# A nanobody on the helical face of a sigma factor

A protein surface that mixes hydrocarbon with charge poses a chemical problem: a binder must cover the oily groups without stripping water from polar groups it cannot pair. The target here, a Bacillales sigma factor or possibly one domain of it, presented such a surface on its helices. The binder was a 126-residue nanobody, numbered sequentially rather than by an antibody scheme. All structures and outcomes below came from a structural model and remain plausible but untested predictions.

Target sequence: MDNDILVKKAQKGDGEAFIQLIRQYELILYRTAKQLGLKDEDIADLLQETVMTAFEKVNTLKKGQYFNTWICRILLNNCYRFMKKNKPLATMDETVLNNLSHQDFLTLELDEALTV

Starting nanobody: QVQLVESGGGLVQAGGSLRLSCAVSGRTSSIYVVGWFRQAPGKEREFVAGILWRSGRTYVADSAKGRFTISRDNAKNSVYLQMDSLKPEDTALYYCAATAERFLVVPPLPVMYDYWGQGTQVTVSS

The two are predicted to dock like this:
């Protein structure tokens, strides 16, 4: 699929192109959040925030071929922030704890890296 | 074929409340999301709130969060927008809209919605 073409159209304000991008990835994003052990009610909220962030920031994505990686990173950042607020740190493994401690920096670095 | 009819708009004092209704008729089994949008003079339509028809999950835009509540009455095939703590900036023509296609989230763009009502005017005086 030509994500680069759809991303360029969405960046020019083509709402139908943005719809096609979101529809292609909704199920993938759901499954990604589900694999983290999140409940369906929480996944729905996190997906909603991910789509809103993607809508607001799609203009910052320089290479449309990275849309999948880009939107998945937004989702994972939202999921990790939610988990940090709602789960004791002692129940997370060390890799997850290290990733959570860097989430705010990763959000900024993700935007900058994808604009490079 | 789906029809949407808004009602409940009017003139209200700042700080007051209104409840908008959206009556949904026709093939209601073919809709998946109902949303409220508003359009102030000279501005584009903006998303206000939406509800997933089957699950009842809601999403409210940041500008209305904490002040507006969206709900559904399945028995009446109706969606409501309860608007509290109204401000003059909330003055707009309010539209109810519905999607013909399934979404896992409430879509925030008007182009994603296939059915539209005619709108109901909300005017908030200072």
């Amino acid at each position: 699929m030509d994500n680069d073409i759809l991303v360029k159209k969405a960046q020019k304000g083509d709402g139908e192109a943005f719809i096609q991008l979101i529809r292609q990835y909704e199920l993938i994003l759901y499954r990604t959040a589900k694999q983290l052990g999140l409940k369906d009610e929480d996944i729905a909220d996190l997906l909603q925030e991910t789509v809103m962030t993607a809508f607001e920031k799609v203009n910052t994505l320089k290479k449309g071929q990275y849309f999948n990686t880009w939107i998945c990173r937004i989702l994972l950042n939202n999921c990790y922030r939610f988990m940090k607020k709602n789960k004791p740190l002692a129940t997370m493994d060390e890799t997850v704890l290290n990733n959570l401690s860097h989430q705010d920096f990763l959000t900024l670095e993700l935007d900058e890296a994808l604009t490079v | 074929q789906v029809q949407l009819v808004e009602s409940g708009g009017g003139l209200v004092q700042a700080g007051g409340s209104l409840r908008l209704s959206c009556a949904v008729s026709g093939r209601t089994s073919s809709i998946y999301v109902v949303g409220w949008f508003r359009q102030a003079p000279g501005k584009e339509r903006e998303f206000v709130a939406g509800i997933l028809w089957r699950s009842g999950r809601t999403y409210v835009a940041d500008s209305a969060k904490g002040r507006f509540t969206i709900s559904r009455d399945n028995a009446k095939n109706s969606v409501y927008l309860q608007m509290d703590s109204l401000k003059p900036e909330d003055t707009a023509l309010y539209y109810c809209a519905a999607t013909a296609e399934r979404f896992l989230v409430v879509p925030p763009l008007p182009v994603m919605y296939d059915y539209w009502g005619q709108g109901t005017q909300v005017t908030v005086s200072s």

Each trial edited the parent sequence, meaning the best design up to that point, and was compared with it. Edits always refer to the nanobody.

## CDR3 across the target helices

Trial 1 combined Arg102Ser, Phe103Val and Val106Asp in the CDR3 loop. Arg102 had grazed target Arg23, Phe103 had rested on Ile19, and the backbone of Val106 had hydrogen-bonded to Gln48. Predicted binding was weaker, and the edits were dropped. The model could not place the variant reliably; a smaller ring-free side chain at 103 or a charge at 106 may have contributed.

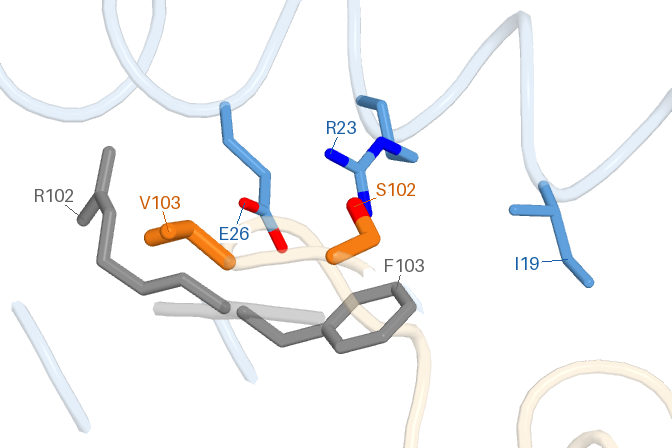
Phe103Val and Arg102Ser near target Ile19, Arg23 and Glu26, with the variant laid onto the parent's pose (old side chains gray, new ones orange, target residues blue). These views use one predicted model apiece and draw its polar contacts as dashes; the text counts only contacts that most of the models share.

Trial 2 introduced Thr99Val, Pro107Ile and Val111Glu. Neither Thr99 nor Pro107 had touched the target consistently, while Val111 had lain against its Gly15 and Glu16. The variant scored far above the parent sequence and replaced it. The pose shifted: Ile107 packed on target Gln48 and Met52, and the backbone of binder Val105 bonded to Gln48. Val99 stayed out of contact, and Glu111 only brushed the target. Added nonpolar contact and release from proline's rigid backbone plausibly helped, though no edit was tested alone.

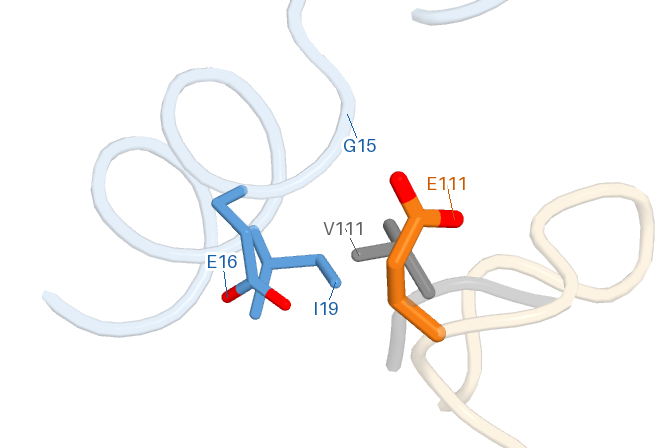
Val111Glu beside target Gly15, Glu16 and Ile19.

Trial 3 paired Tyr32Asn, at a CDR1 position without lasting target contact, with Met112Ala, whose methionine had leaned on target Ile19. Predicted binding was stronger, and both edits were kept. Asn32 remained clear of the target and Ala112 hardly reached Ile19, but binder Val106 now packed there, and Phe103 met target Ala44. Trimming the methionine may have let the loop settle.

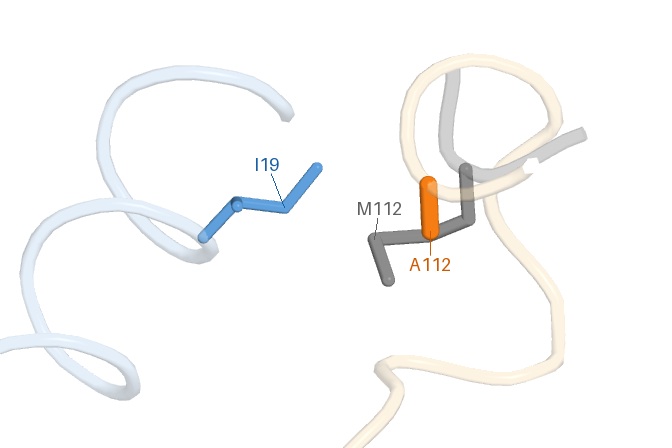
Met112Ala next to target Ile19.

## The middle of CDR3

Trial 4 made Leu104Ser and Val106Ser. Leu104 had contacted target Ile22, Glu26, Leu47 and Val51, with a backbone hydrogen bond to Glu26; Val106 had sat among Phe18, Ile19 and Phe55. This variant scored far below the parent sequence, which stayed in place. No dependable pose emerged. Removing hydrocarbon from both positions at once probably left the loop too little to grip with.

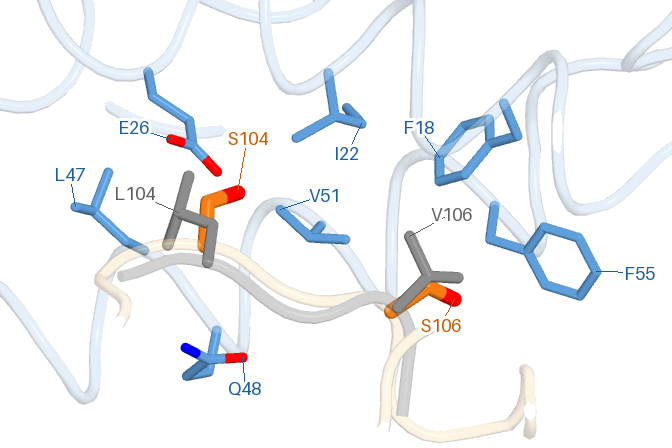
Leu104Ser and Val106Ser among target Phe18, Ile22, Glu26, Leu47, Val51 and Phe55.

In trial 5 the edits were Arg102Gln, Phe103Leu and Val105Ser. Arg102 had pressed against the like-charged target Arg23, Phe103 had covered Ala44 and Leu47, and Val105 had bonded to Gln48 through its backbone. Predicted binding weakened, so none was retained. Gln102 hydrogen-bonded to Arg23, Leu103 moved to Glu26 and made a backbone bond with it, and Ser105 preserved the Gln48 bond. Lost nonpolar contact may have outweighed the tidier polar pairing.

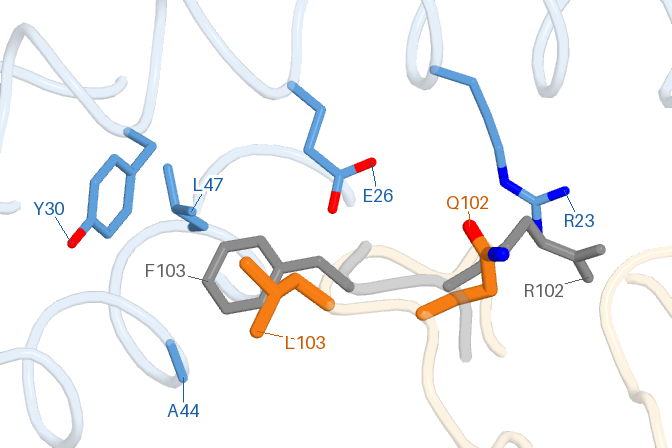
Phe103Leu and Arg102Gln with target Arg23, Glu26, Tyr30, Ala44 and Leu47.

Trial 6 brought together Arg57Lys, Val105Tyr and Val106Ser. Arg57, in CDR2, had formed a salt bridge with target Glu49; Val105 had held Gln48, and Val106 had occupied the Phe18, Ile19 and Phe55 patch. Much weaker predicted binding ruled the set out, and the pose was again uncertain. Val106Ser, shared with trial 4, was the natural suspect, since a hydroxyl finds no good partner among hydrocarbon side chains, but the bulky tyrosine could also have interfered.

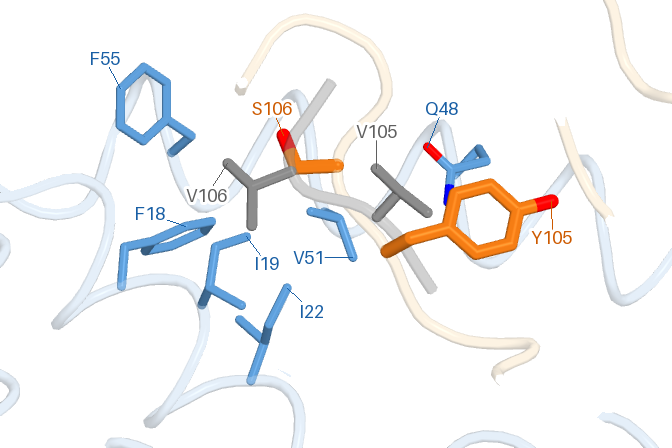
Val106Ser and Val105Tyr near target Phe18, Ile19, Ile22, Gln48, Val51 and Phe55.

Trial 7 tested Phe103Met, Val105Ile and Pro108Thr. Phe103 had touched target Ala44 and Leu47, Val105 had bonded to Gln48, and Pro108 had rested on Met52 and Phe55. The design scored below the parent sequence and was set aside. Met103 reached Glu26, Tyr30 and Leu47, and Ile105 kept the backbone bond, but Thr108 made only glancing contact. Binder Val106 and Ile107 also lost some packing, suggesting that the proline ring had both covered the target and braced its neighbors.

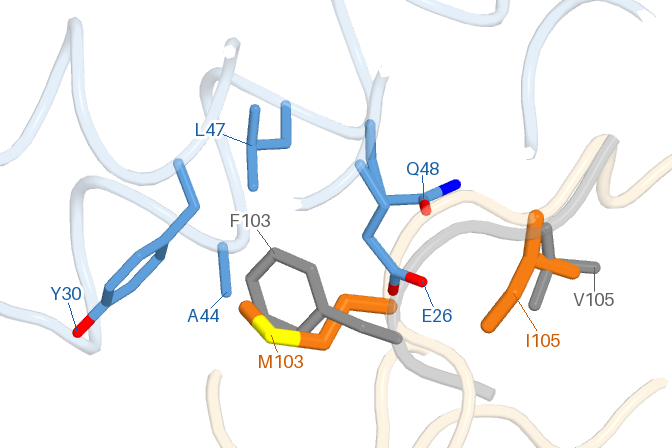
Phe103Met and Val105Ile with target Glu26, Tyr30, Ala44, Leu47 and Gln48.

Trial 8 moved an aromatic ring along the loop through Phe103Ile and Leu104Phe. The old residues had packed on target Ala44 and Leu47, and on Ile22, Glu26, Leu47 and Val51, respectively. Predicted binding grew stronger, making this the new parent sequence. Ile103 lay against Glu26, while Phe104 kept the leucine's packing partners and added Gln48. The pair may have fitted the surface more closely, enough to offset losing the backbone bond at 104 and the salt bridge from binder Arg57.

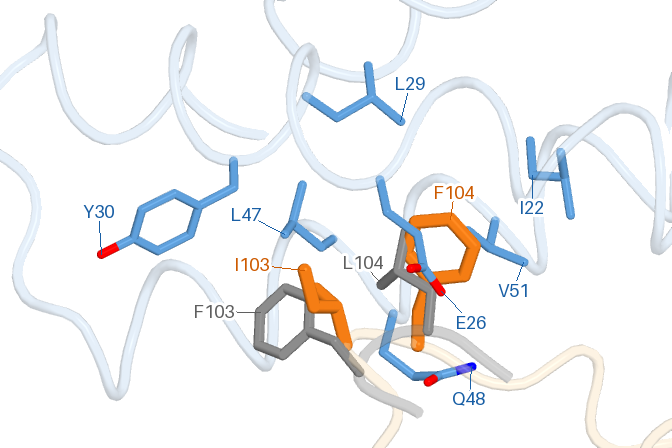
Leu104Phe and Phe103Ile amid target Ile22, Glu26, Leu29, Tyr30, Leu47 and Val51.

Trial 9 placed aromatic residues through Val106Trp and Glu111Phe. Valine had nestled against target Phe18, Ile19 and Phe55, and glutamate had touched Glu16. The result scored well below the parent sequence and was discarded. With no settled pose, the cause was uncertain, but an indole ring may simply have been too large for the valine's space.

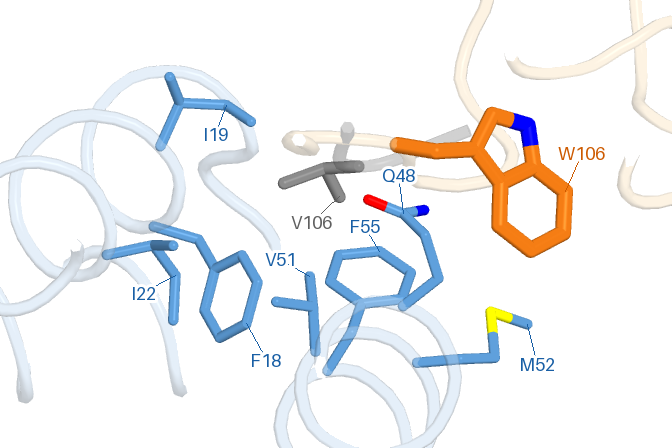
Val106Trp near target Phe18, Ile19, Ile22, Val51, Met52 and Phe55.

## CDR2 and the polar margins

Trial 10 combined Tyr59Thr in CDR2 with Ile103Thr. Tyr59 had packed on target Met52, and Ile103 on Glu26. Predicted binding was far weaker, leaving the parent sequence unchanged. Thr59 still touched Met52 and Thr103 hydrogen-bonded to Glu26, while a salt bridge from binder Arg102 to Glu26 disappeared. An exposed hydrogen bond competes with water, and this one perhaps could not repay the reduced nonpolar surface.

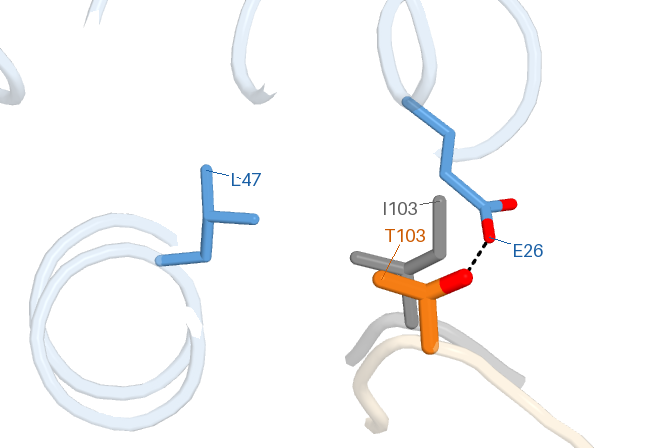
Ile103Thr beside target Glu26 and Leu47.

Trial 11 stayed within CDR2, with Leu52Phe and Ser55Thr. Binder Leu52 had contacted target Gln48, and binder Ser55 had skimmed Asp45. The variant fell far below the parent sequence in score and was not kept. Both new residues retained those partners, although binder Ile107 left target Met52 and CDR3 gained contacts with Glu26 and Leu29. Extra bulk may have nudged the loop, but the contacts did not explain so large a loss.

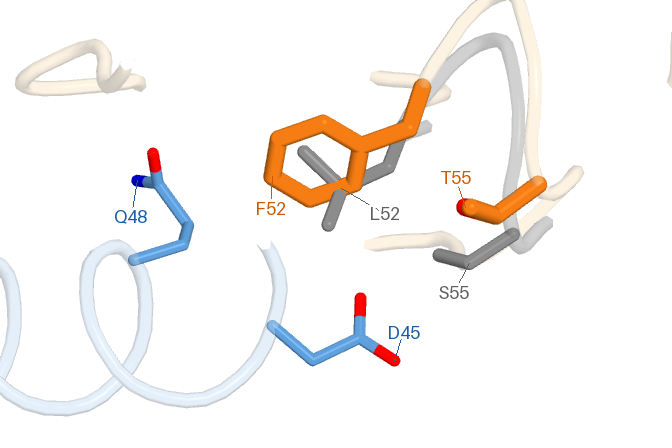
Leu52Phe and Ser55Thr facing target Asp45 and Gln48.

Trial 12 tried Tyr59Leu and Ile103Phe, at the residues that had packed on target Met52 and Glu26. Predicted binding dropped sharply, and the edits were abandoned. Leu59 made no lasting contact, and Phe103 only grazed Glu26 and Gln48; binder Arg102 lost its salt bridge, and Phe104 traded Gln48 for Leu29. Together with trial 10, this suggested a preference for tyrosine at 59, isoleucine at 103, or both.

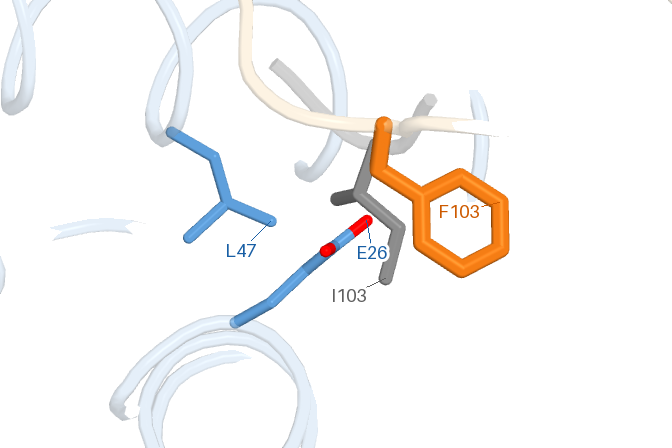
Ile103Phe near target Glu26 and Leu47.

Trial 13 comprised Arg102Glu, Val105Ile and Leu109Arg. Arg102 had adjoined target Arg23 and bridged to Glu26, Val105 had bonded to Gln48, and Leu109 had covered Gly15, Ile19 and Phe55. It scored far below the parent sequence, which was retained. In a shifted pose, Glu102 formed a salt bridge with Arg23 and Ile105 kept its bond, but Arg109 touched only Gly15, and binder Val106 lost Phe18. Putting a charge on this nonpolar patch probably cost more than the new ion pair returned.

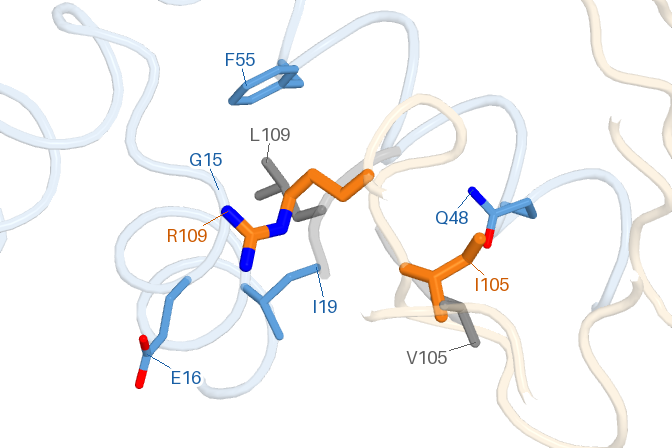
Leu109Arg and Val105Ile with target Gly15, Glu16, Ile19, Gln48 and Phe55.

Trial 14 made Phe104Gln and Ile107Ser. Phe104 had spanned target Ile22, Glu26, Leu47, Gln48 and Val51, while Ile107 had packed on Gln48 and Met52. Predicted binding became much weaker, and neither edit went forward. Gln104 found no steady partner, and Ser107 only brushed Ile19. The loop slid, with binder Val106 taking over the Gln48 bond from Val105, as in the starting design. This hinted that Ile107 had helped hold the loop in register.

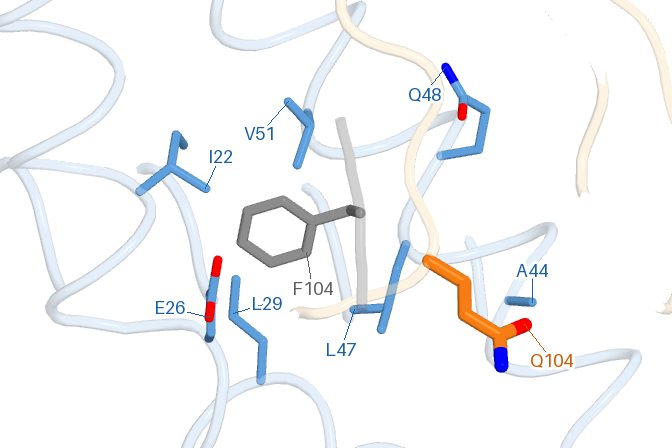
Phe104Gln among target Ile22, Glu26, Leu29, Ala44, Leu47, Gln48 and Val51.

Trial 15 joined Arg57Ser with Phe104Ser. By then Arg57 scarcely reached target Glu49, whereas Phe104 lay broadly across Ile22, Glu26, Leu47, Gln48 and Val51. The variant scored above the parent sequence and succeeded it. Ser104 hydrogen-bonded to Glu26 through both backbone and side chain and still touched Leu47. Ser57 had no steady contact, but binder Arg54 gained a salt bridge to target Asp45 and a bond to the Glu41 backbone, while Arg102 lost its bridge. Either new set of polar contacts could have compensated for the missing ring. Serine was thus tolerated at 104, which pointed further toward Val106Ser as the problem in trial 4.

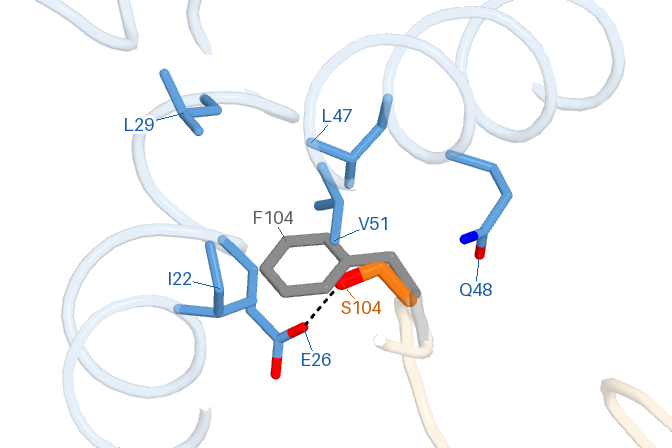
Phe104Ser with target Ile22, Glu26, Leu29, Leu47, Gln48 and Val51.

## The surface around target Met52 and Phe55

Trial 16 introduced Ile107Trp and Leu109Val. Ile107 had rested on target Met52, and Leu109 on Gly15, Ile19 and Phe55. Predicted binding was far weaker, so the parent sequence stood. Both replacements kept those contacts, and Trp107 added Gln48. However, binder Tyr59 left Met52 and Arg54 lost its links to Glu41 and Asp45, with binder Ser55 and Ser57 bonding to Asp45 instead. The large indole may have displaced CDR2, though the shorter valine could have contributed.

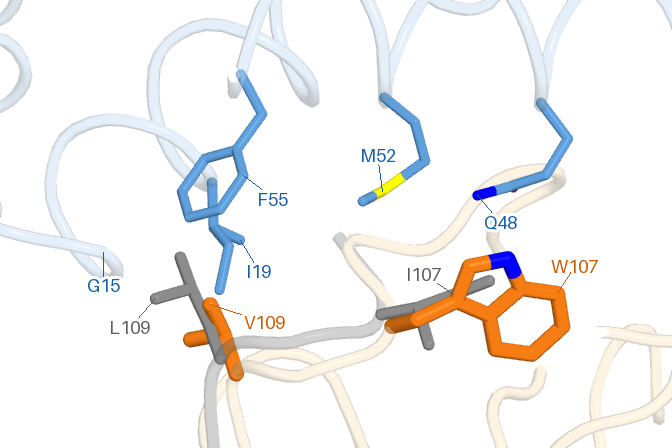
Leu109Val and Ile107Trp against target Gly15, Ile19, Gln48, Met52 and Phe55.

Trial 17 made Ile107His and Leu109Pro, replacing the same side chains on target Met52 and on Gly15, Ile19 and Phe55. It scored far below the parent sequence and was rejected. The model gave no trustworthy pose. A polar ring may have suited the methionine poorly, and a proline directly after Pro108 may have distorted the loop.

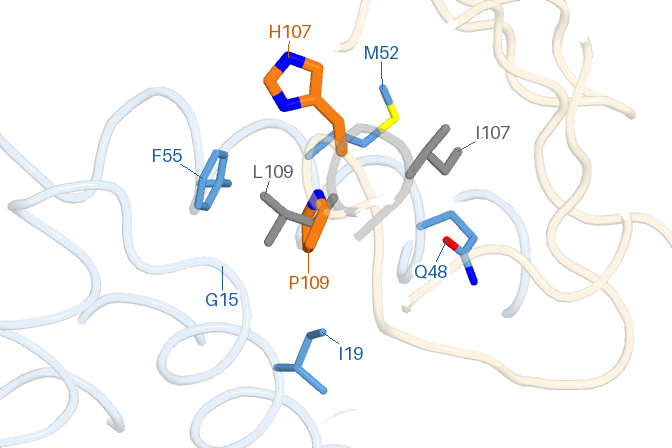
Leu109Pro and Ile107His near target Gly15, Ile19, Gln48, Met52 and Phe55.

## What the site asked of a binder

The best design came from trial 15. It differed from the start by Tyr32Asn, Arg57Ser, Thr99Val, Phe103Ile, Leu104Ser, Pro107Ile, Val111Glu and Met112Ala. Its predicted binding was far stronger, and its interface was modelled with confidence.

Final nanobody: QVQLVESGGGLVQAGGSLRLSCAVSGRTSSINVVGWFRQAPGKEREFVAGILWRSGSTYVADSAKGRFTISRDNAKNSVYLQMDSLKPEDTALYYCAAVAERISVVIPLPEAYDYWGQGTQVTVSS

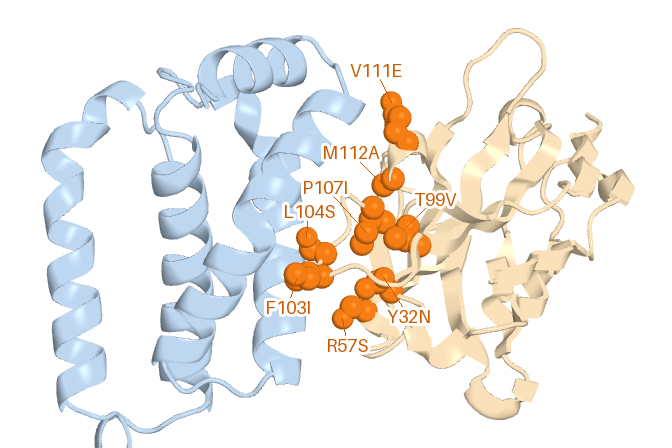
The final complex, with the target in pale blue, the binder in pale orange and side chains that differ from the start as orange spheres.

The predictions favored a run of medium-sized nonpolar side chains in CDR3. Val106 and Leu109 covered the target patch around Ile19 and Phe55, while Ile107 and Pro108, joined by Tyr59 of CDR2, covered Met52. The backbone at binder position 105 supplied a hydrogen bond to target Gln48, on which binder Leu52 also packed.

At the margins, the model favored Ile103 against target Glu26 and Leu27, and Arg54 paired with the acidic Glu41 and Asp45. Binder position 104 accepted either a hydrophobic side chain that packed broadly or a serine that bonded to Glu26.

Although edits were always tested in groups, the predictions argued against polar, charged or oversized residues in positions 106 to 109, against extra bulk at binder positions 52 and 55, and against giving up that nonpolar core for a salt bridge at its edge.